The target is prolyl 4-hydroxylase, alpha subunit, from bacteria: MNQAIYSKITDALVDDGYIVIENAISKNLSHLLLQDAKIESNFRRAGISNFPALHIDTNRRRDKIHWLDDDGSVRSEFLAFADGLKEYLNKTLFLVLTYYESHYAIYNTGDFYETHVDAFKNSVNRVVTTVYYLNEGWREGDGGELVIYDEHNNFLKKVPPKANTLVVFLSEKFPHEVLPAIKKRYSIAGWFRVDKVA
The binder is a nanobody, numbered sequentially along the chain shown, and it starts as: QVQLQESGGGLVQAGGSLRLSCAASGTIDSNSRMGWYRQAPGKEREFVATITNEGIAIYADSVKGRFTISRDNAKNTVYLQMNSLKPEDTAVYYCAVAQITPKPKMYWGQGTQVTVSS

Structure prediction before any mutation:
Amino acid sequence: MNQAIYSKITDALVDDGYIVIENAISKNLSHLLLQDAKIESNFRRAGISNFPALHIDTNRRRDKIHWLDDDGSVRSEFLAFADGLKEYLNKTLFLVLTYYESHYAIYNTGDFYETHVDAFKNSVNRVVTTVYYLNEGWREGDGGELVIYDEHNNFLKKVPPKANTLVVFLSEKFPHEVLPAIKKRYSIAGWFRVDKVA
Amino acid sequence: QVQLQESGGGLVQAGGSLRLSCAASGTIDSNSRMGWYRQAPGKEREFVATITNEGIAIYADSVKGRFTISRDNAKNTVYLQMNSLKPEDTAVYYCAVAQITPKPKMYWGQGTQVTVSS
Repeated sequence: MNQAIYSKITDALVDDGYIVIENAISKNLSHLLLQDAKIESNFRRAGISNFPALHIDTNRRRDKIHWLDDDGSVRSEFLAFADGLKEYLNKTLFLVLTYYESHYAIYNTGDFYETHVDAFKNSVNRVVTTVYYLNEGWREGDGGELVIYDEHNNFLKKVPPKANTLVVFLSEKFPHEVLPAIKKRYSIAGWFRVDKVA
Repeated sequence: QVQLQESGGGLVQAGGSLRLSCAASGTIDSNSRMGWYRQAPGKEREFVATITNEGIAIYADSVKGRFTISRDNAKNTVYLQMNSLKPEDTAVYYCAVAQITPKPKMYWGQGTQVTVSS
């Protein structure tokens, strides 16, 4: 169904290891996800480690998150897109992705996330990272950009968090950070994983 | 560069079994995947099975329960045990290696013919 965008993502992962796609899925989907995120009441601060005990360090990251379930809502529509991508990447690149996990993330004014790598030492087999942005009416100067670096920390890309923008990158290869914004910023961060236990 | 050599193809009656092998020469990192595709006459190449260095495997729905992929990391060799073969399994079977780092890259074998007679 989404073969054109899945093929585009696949080619970019092979060629560059990352891609930024504006107008990626649908404006209606991003709008409904934004409304869903605004009414969700169970956000909490994200940890900075991958072990079960929650470890919060607001000097390193300040977002609040809510993990997504396949609940038959608009969340399920987004998760179906991700599932199709998982199947496509497995068939084309042999990635052996066994599942996808994702959460809403909210950054309030001035919140940030310092430079990090998603699949480094303490990450449980994250292979591909996705970020889907929900912010409507985002203007130059509002901040909140995702900054992507290569493995030597050289600048590659600065991505404003505009609605219906999808970012996909190999989790092991790309340090990245979230810069402070002047207003509240909504996104979905997600990871395709391979787990030995599964 | 990685070079791949398949073996074990042939002619077998429906219901029978074959075991394919594929030896890889060259350097294969610990994050590589090894696997199999197949191409039947007049059809596009299709995914069959893939296995990680750690032994996590995925299969196409059409072969689940009948085919088993395994891997000997010391020999850089992947195996495909094909049981309960059907005429629709007739195809050229291609070995493949996918390296993920530094970039995704696929290496392909020359293929080995599997023919399942009715």
Every structure and every effect on binding described here is computed by a prediction model; none has been measured at the bench.

What happens if the starting design, our first template, takes E54G in CDR2 and T101G in CDR3? The pair is expected to reduce affinity, so the template stays. E54 only grazes the target's K196, and T101 only grazes E172 and K173. The variant's own placement is uncertain, so its contacts can't be read. Perhaps glycine, with no side chain, gives up even these light touches.

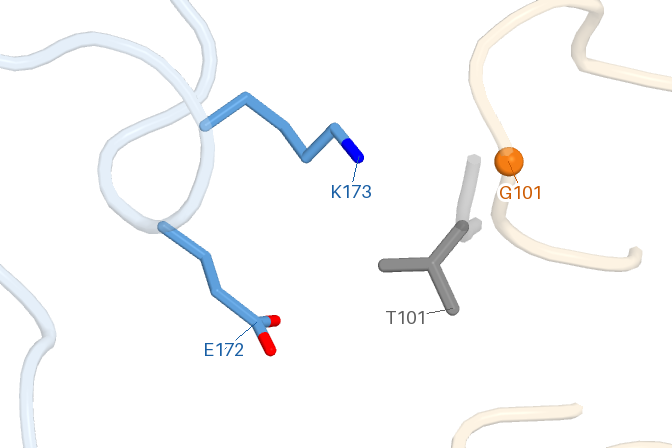
T101G, laid onto the earlier design's pose, with the old side chain in gray, the new one in orange and the target's E172 and K173 in blue. In every panel, a dashed line is a polar contact in that particular model; the discussion ignores those that don't recur across predictions.

Can larger aromatic residues serve at two contact positions, T50W in CDR2 and P104Y in CDR3? This variant too is expected to reduce affinity, and the template is kept. T50 sits against F94 and V96 of the target, while P104 nestles among L13, V14, L93 and L170. The model settles on no reliable pose for the pair. Both new side chains are much bulkier, so crowding is a plausible cause, though the two changes can't be separated.

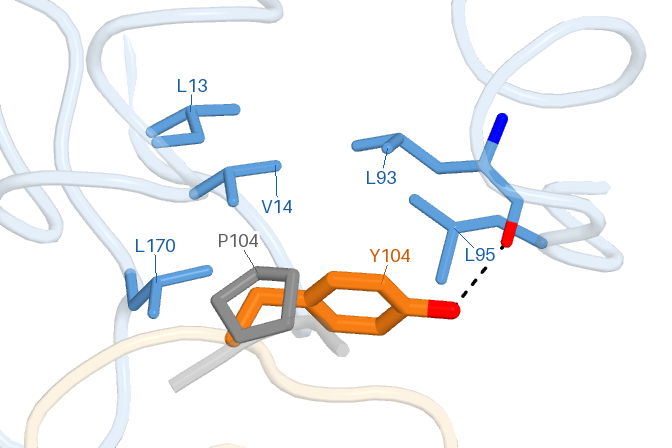
P104Y beside the target's L13, V14, L93, L95 and L170.

What if CDR2 gains two tyrosines, E54Y and I56Y? Predicted affinity falls again, and the template stands. I56 lies against V194, D195 and K196, with E54 lightly touching K196. No trustworthy pose replaces those contacts. One possible reason is size: tyrosine is bulkier than either residue it replaces.

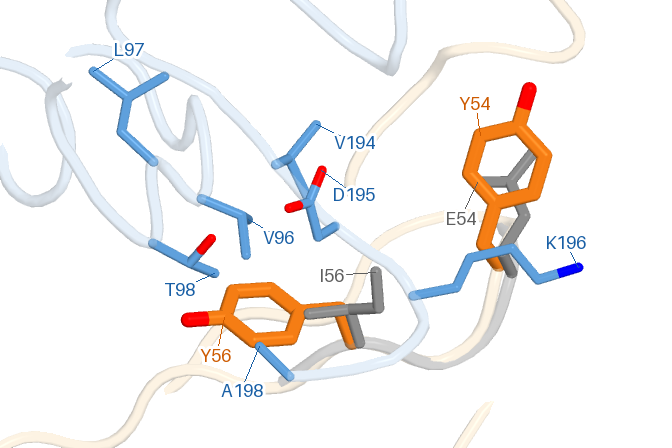
E54Y and I56Y, laid onto the earlier design's pose, near the target's V96, V194, D195 and K196.

Could a smaller ring do the work of a long, charged side chain? Take R33H in CDR1, together with P102R in CDR3. The variant is expected to reduce affinity, and the template remains. R33's side chain hydrogen-bonds to the backbone of F94 and L95 and lies along F94 and V96; P102 merely brushes K173. The variant's pose is unclear. An arginine at 102 would bring positive charge near the positive K173, which may hurt, but H33 may be at fault as well.

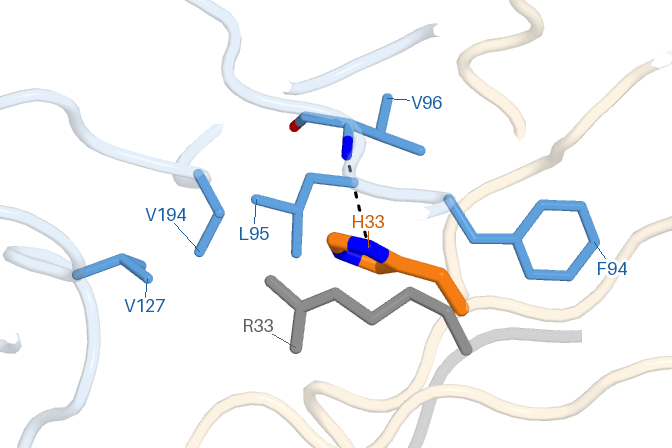
R33H near the target's F94, L95 and V96.

Now try N53S in CDR2 with P104V in CDR3: a polar swap, and a proline traded for a branched aliphatic. This variant is expected to enhance affinity greatly, and it becomes the new template. Residue 53 has no steady target contact before or after. V104 keeps L13, L93 and L170, gives up V14, reaches L95, and adds a backbone-to-backbone hydrogen bond with L13. The contacts therefore point towards P104V, perhaps because valine is greasy and free of proline's ring constraint, but no variant tests it alone.

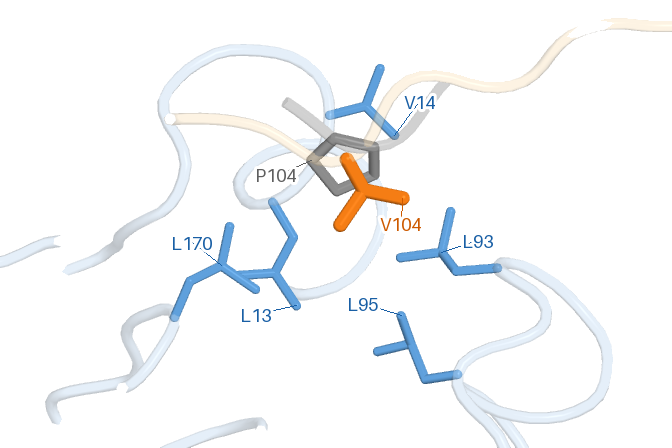
P104V among the target's L13, V14, L93, L95 and L170.

With S53 and V104 in place, does CDR2 accept T50W and I58Q? Affinity is expected to drop sharply, so the template is unchanged. T50 touches F94 and V96, and I58 touches N90 and V96. The variant yields no dependable pose. Tryptophan adds bulk and glutamine puts a polar group where a greasy one was; either could be to blame.

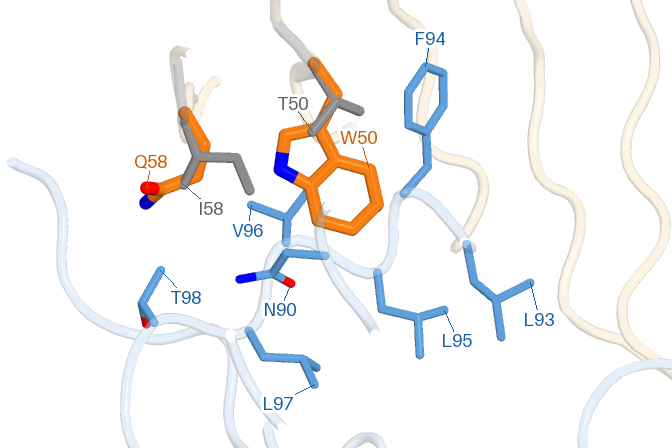
T50W and I58Q, laid onto the earlier design's pose, near the target's N90, F94 and V96.

How does R33H fare on this template, now paired with A96S in CDR3? It is expected to reduce affinity, and the template holds. This time the pose is readable. H33 keeps a side-chain hydrogen bond, now to the backbone of F94 instead of L95, and still touches L95 and V96, but loses its contact with the F94 side. S96 stays against F94 as A96 did. Histidine's shorter reach is a reasonable suspect, though serine's added polarity isn't excluded.

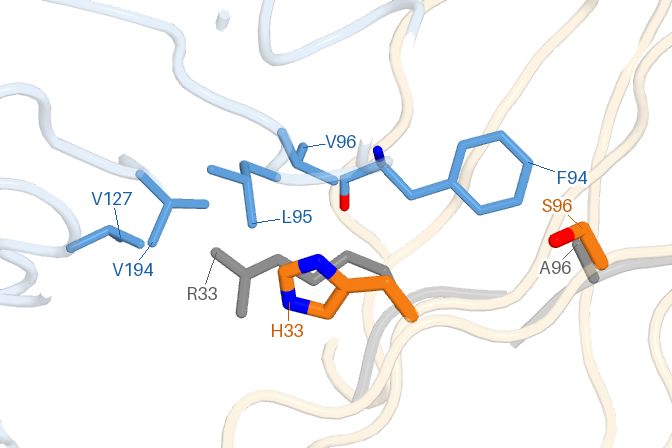
R33H and A96S near the target's F94, L95 and V96.

Does a new charge at T101D, alongside the large ring of V104W, help CDR3? The variant is expected to reduce affinity, and the template is retained. D101 gains a salt bridge with K173 but also sits close to E172, which carries the same negative charge. W104 loses the backbone pairing with L13 and its contacts with L13, L95 and L170, keeping L93 and gaining V14. Tryptophan's size may be what displaces it; the new salt bridge, at any rate, does not rescue the pair.

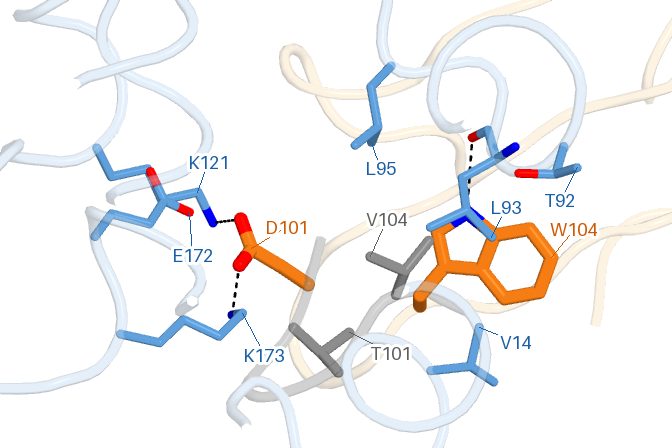
T101D and V104W near the target's V14, L93, L95, E172 and K173.

What do two gentler changes do, N31T in CDR1 and I100L in CDR3? Affinity is expected to stay about the same, and the template is not replaced. N31's faint touch on E172 disappears. I100 rests on L95, L170 and K173, whereas L100 keeps only L95. Those losses would suggest some harm, so the contacts don't fully explain the result; leucine is at least just as greasy as isoleucine.

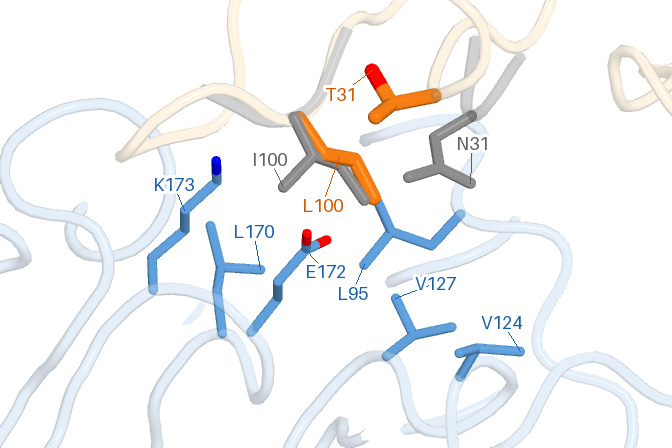
N31T and I100L near the target's L95, L170, E172 and K173.

If leucine is one alternative at position 100, is the smaller valine another? Here I100V comes with T52R in CDR2. The variant is expected to reduce affinity, and the template stays. V100 keeps L170 but loses L95 and K173. R52 retains V96 and adds V194. Valine's shorter side chain may explain the lost contacts, while arginine's charge gains little from two valines; the pair leaves their shares unresolved.

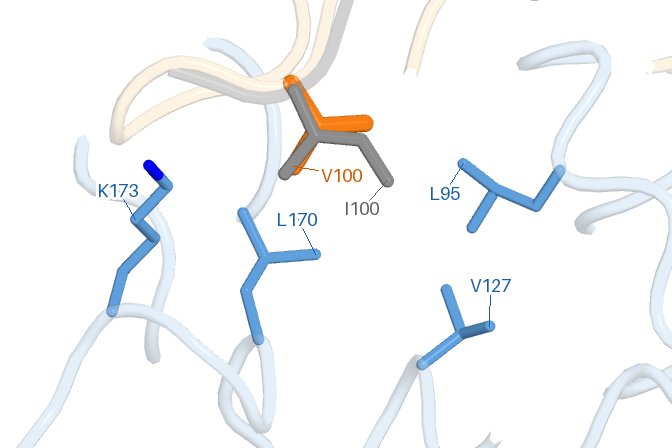
I100V near the target's L95, L170 and K173.

What if I56 in CDR2 becomes a small polar residue, I56T, while T101G shortens a CDR3 side chain? This variant is expected to enhance affinity, and it becomes the template. T56 keeps the contacts I56 had with V96 and V194, and its side chain adds a hydrogen bond to the backbone of D195. G101 touches L170 and K173 as lightly as T101 did. Threonine's hydroxyl, which isoleucine lacks, is the likeliest source of the gain, although T101G came with it.

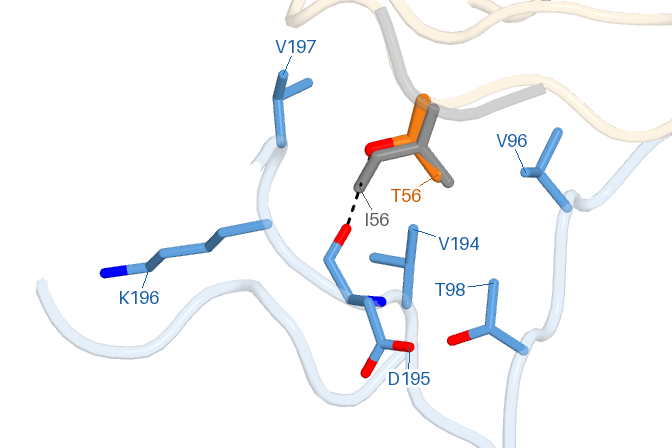
I56T near the target's V96, V194 and D195.

With T56 and G101 now carried forward, can neighbouring CDR3 residues change as P102S and K103R? Affinity is expected to be essentially unchanged, so the template remains. S102 stays against K173. K103's side chain hydrogen-bonds to the backbone of D15 and lies near D15 and D16; R103 does all of this and also touches V14. Keeping a positive charge beside two acidic residues probably accounts for the tolerance.

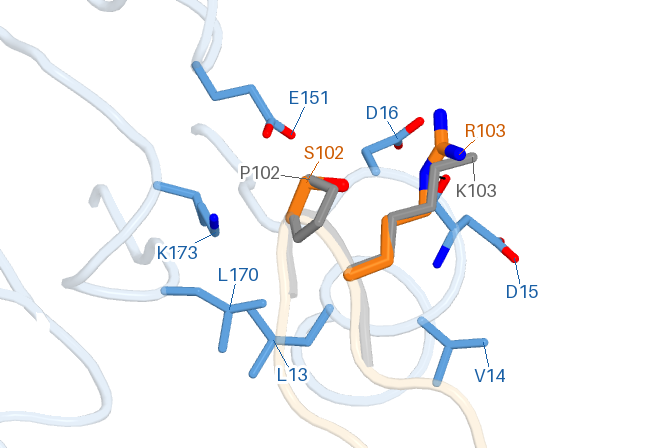
P102S and K103R near the target's V14, D15, D16 and K173.

Does tryptophan at 104 do better with a different partner, as V104W plus E54I? The pair is expected to reduce affinity severely, and the template stands. W104 again loses the backbone hydrogen bond with L13, along with contacts to L13 and L170. Nearby, K103 loses its hold on D15 and D16. I54 makes only a light touch, on D195 instead of V197. Bulk at 104 again looks like a poor fit, with E54I's share unknown.

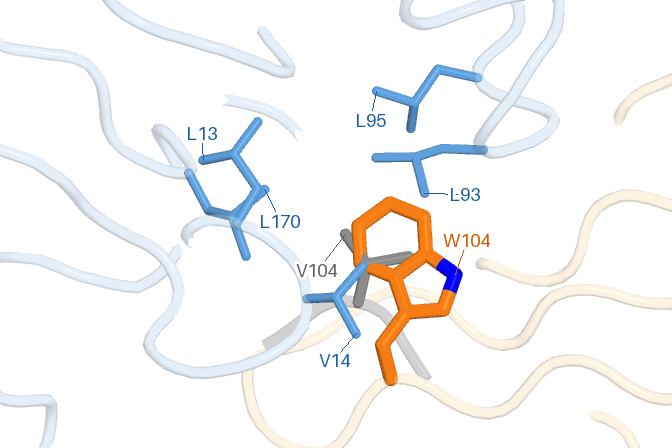
V104W near the target's L13, V14, L93, L95 and L170.

What about a modest enlargement, V104I, joined by K103R? Predicted affinity barely moves, and the template is kept. I104 preserves the backbone pairing with L13 and the contacts with L13, L93 and L170, trading L95 for V14. R103 stays near D15 and D16 but loses the side-chain hydrogen bond. Isoleucine is branched and greasy like valine, which may be why it is tolerated.

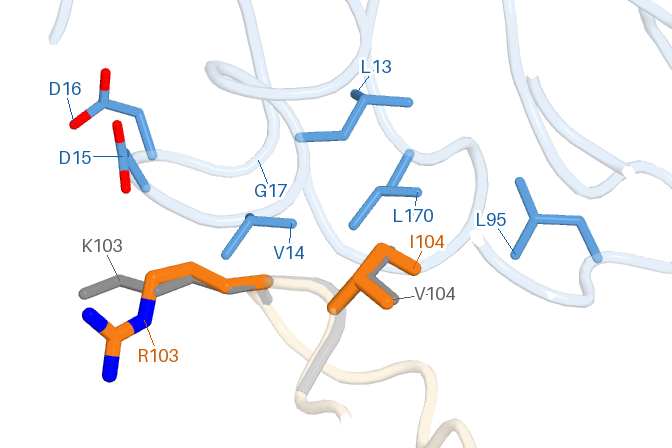
K103R and V104I near the target's L13, V14, D15, D16 and L170.

Might a positive charge at T56K exploit nearby D195, while I58N adds polarity? Affinity is expected to fall steeply, and the template survives. K56 keeps V194 but loses V96 and the hydrogen bond to D195's backbone, and no salt bridge appears. N58 only skims N90 and V96, which I58 held firmly. Asparagine is smaller and more polar than isoleucine, a likely weakness beside V96, but both changes may contribute.

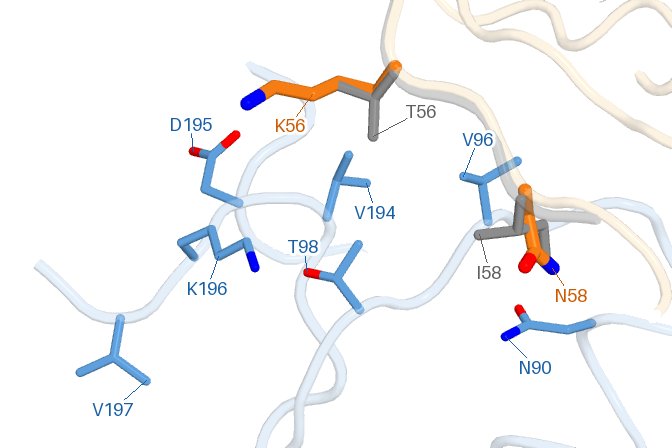
T56K and I58N near the target's N90, V96, V194 and D195.

Can CDR3 hold two tryptophans, A96W and G101W? The variant is expected to reduce affinity drastically, so the template is unchanged. A96 sits against F94, and G101 skims L170 and K173. No clear pose emerges for the variant. Replacing two of the smallest residues with the largest invites clashes, though which one matters more is unknown.

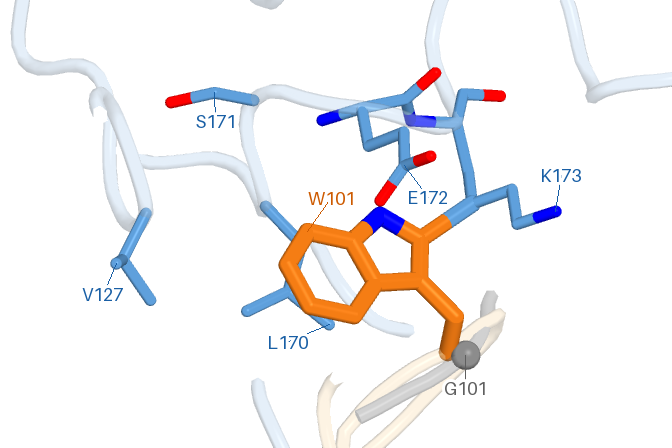
G101W near the target's L170, E172 and K173.

What if T50M brings a longer greasy chain to CDR2 while K103Y removes a charge from CDR3? Predicted affinity drops heavily, and the template stays. T50 touches F94 and V96; K103 engages D15 and D16. The model can't place the variant convincingly. Tyrosine lacks lysine's positive charge, a plausible loss beside two aspartates, but T50M could be equally harmful.

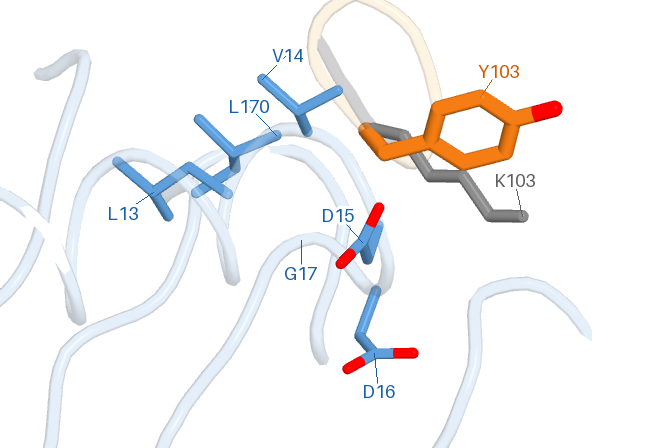
K103Y near the target's L13, V14, D15 and D16.

Finally, what of two residues that make only slight contact, with G35E in CDR1 and I51W in CDR2? The variant is expected to reduce affinity greatly, and the template is not displaced. G35 grazes F94 and I51 grazes V96, and no reliable pose is found for their replacements. Light contact evidently doesn't mean free space: both new side chains are much larger, and glutamate adds a charge.

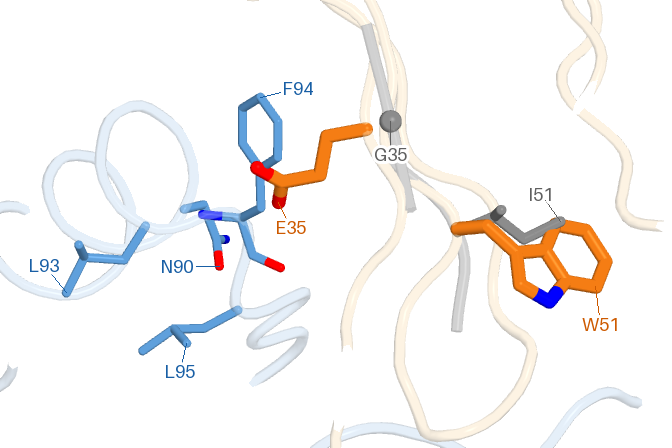
G35E and I51W, laid onto the earlier design's pose, near the target's N90, F94 and L95.

The best design is therefore the template carrying N53S, P104V, I56T and T101G, with predicted affinity far above the start: QVQLQESGGGLVQAGGSLRLSCAASGTIDSNSRMGWYRQAPGKEREFVATITSEGTAIYADSVKGRFTISRDNAKNTVYLQMNSLKPEDTAVYYCAVAQIGPKVKMYWGQGTQVTVSS

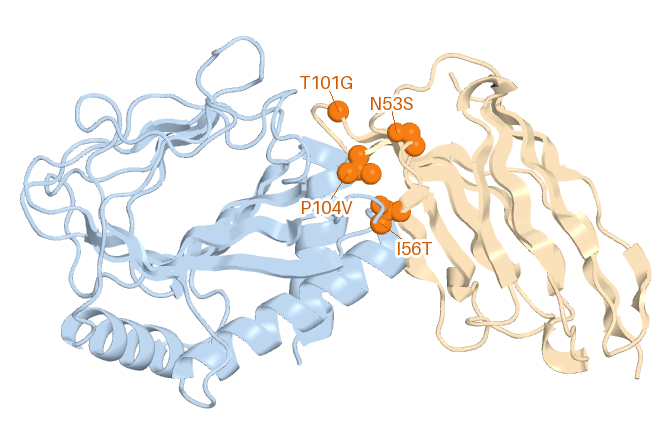
The whole final complex, with the target in pale blue, the binder in pale orange and the side chains that differ from the start as orange spheres.

What does this target want from a binder? The predictions favor a compact, mostly greasy surface along the target's N90 to V96 stretch, flanked by a few well-placed polar contacts. At 104, they favor a branched aliphatic: valine came in with the largest gain and isoleucine holds level, while both pairs containing tryptophan do worse. At 103, a positive charge suits D15 and D16, and lysine and arginine look interchangeable. At 56, threonine combines contact with V96 and V194 and a hydrogen bond at D195; the variants with tyrosine or lysine there fare worse.

R33 looks worth keeping, since both pairs with histidine lose predicted affinity. Small residues seem to suit 50 and 96, and isoleucine suits 58, but these lessons rest on paired changes. At 100, isoleucine or leucine appears safer than valine. Y37, F47 and M106 also touch F94, though none was varied. What to avoid, as far as the predictions show, is bulk in tight places, including lightly touching positions such as 35, 51 and 101, and the assumption that one new salt bridge will repay lost greasy contact.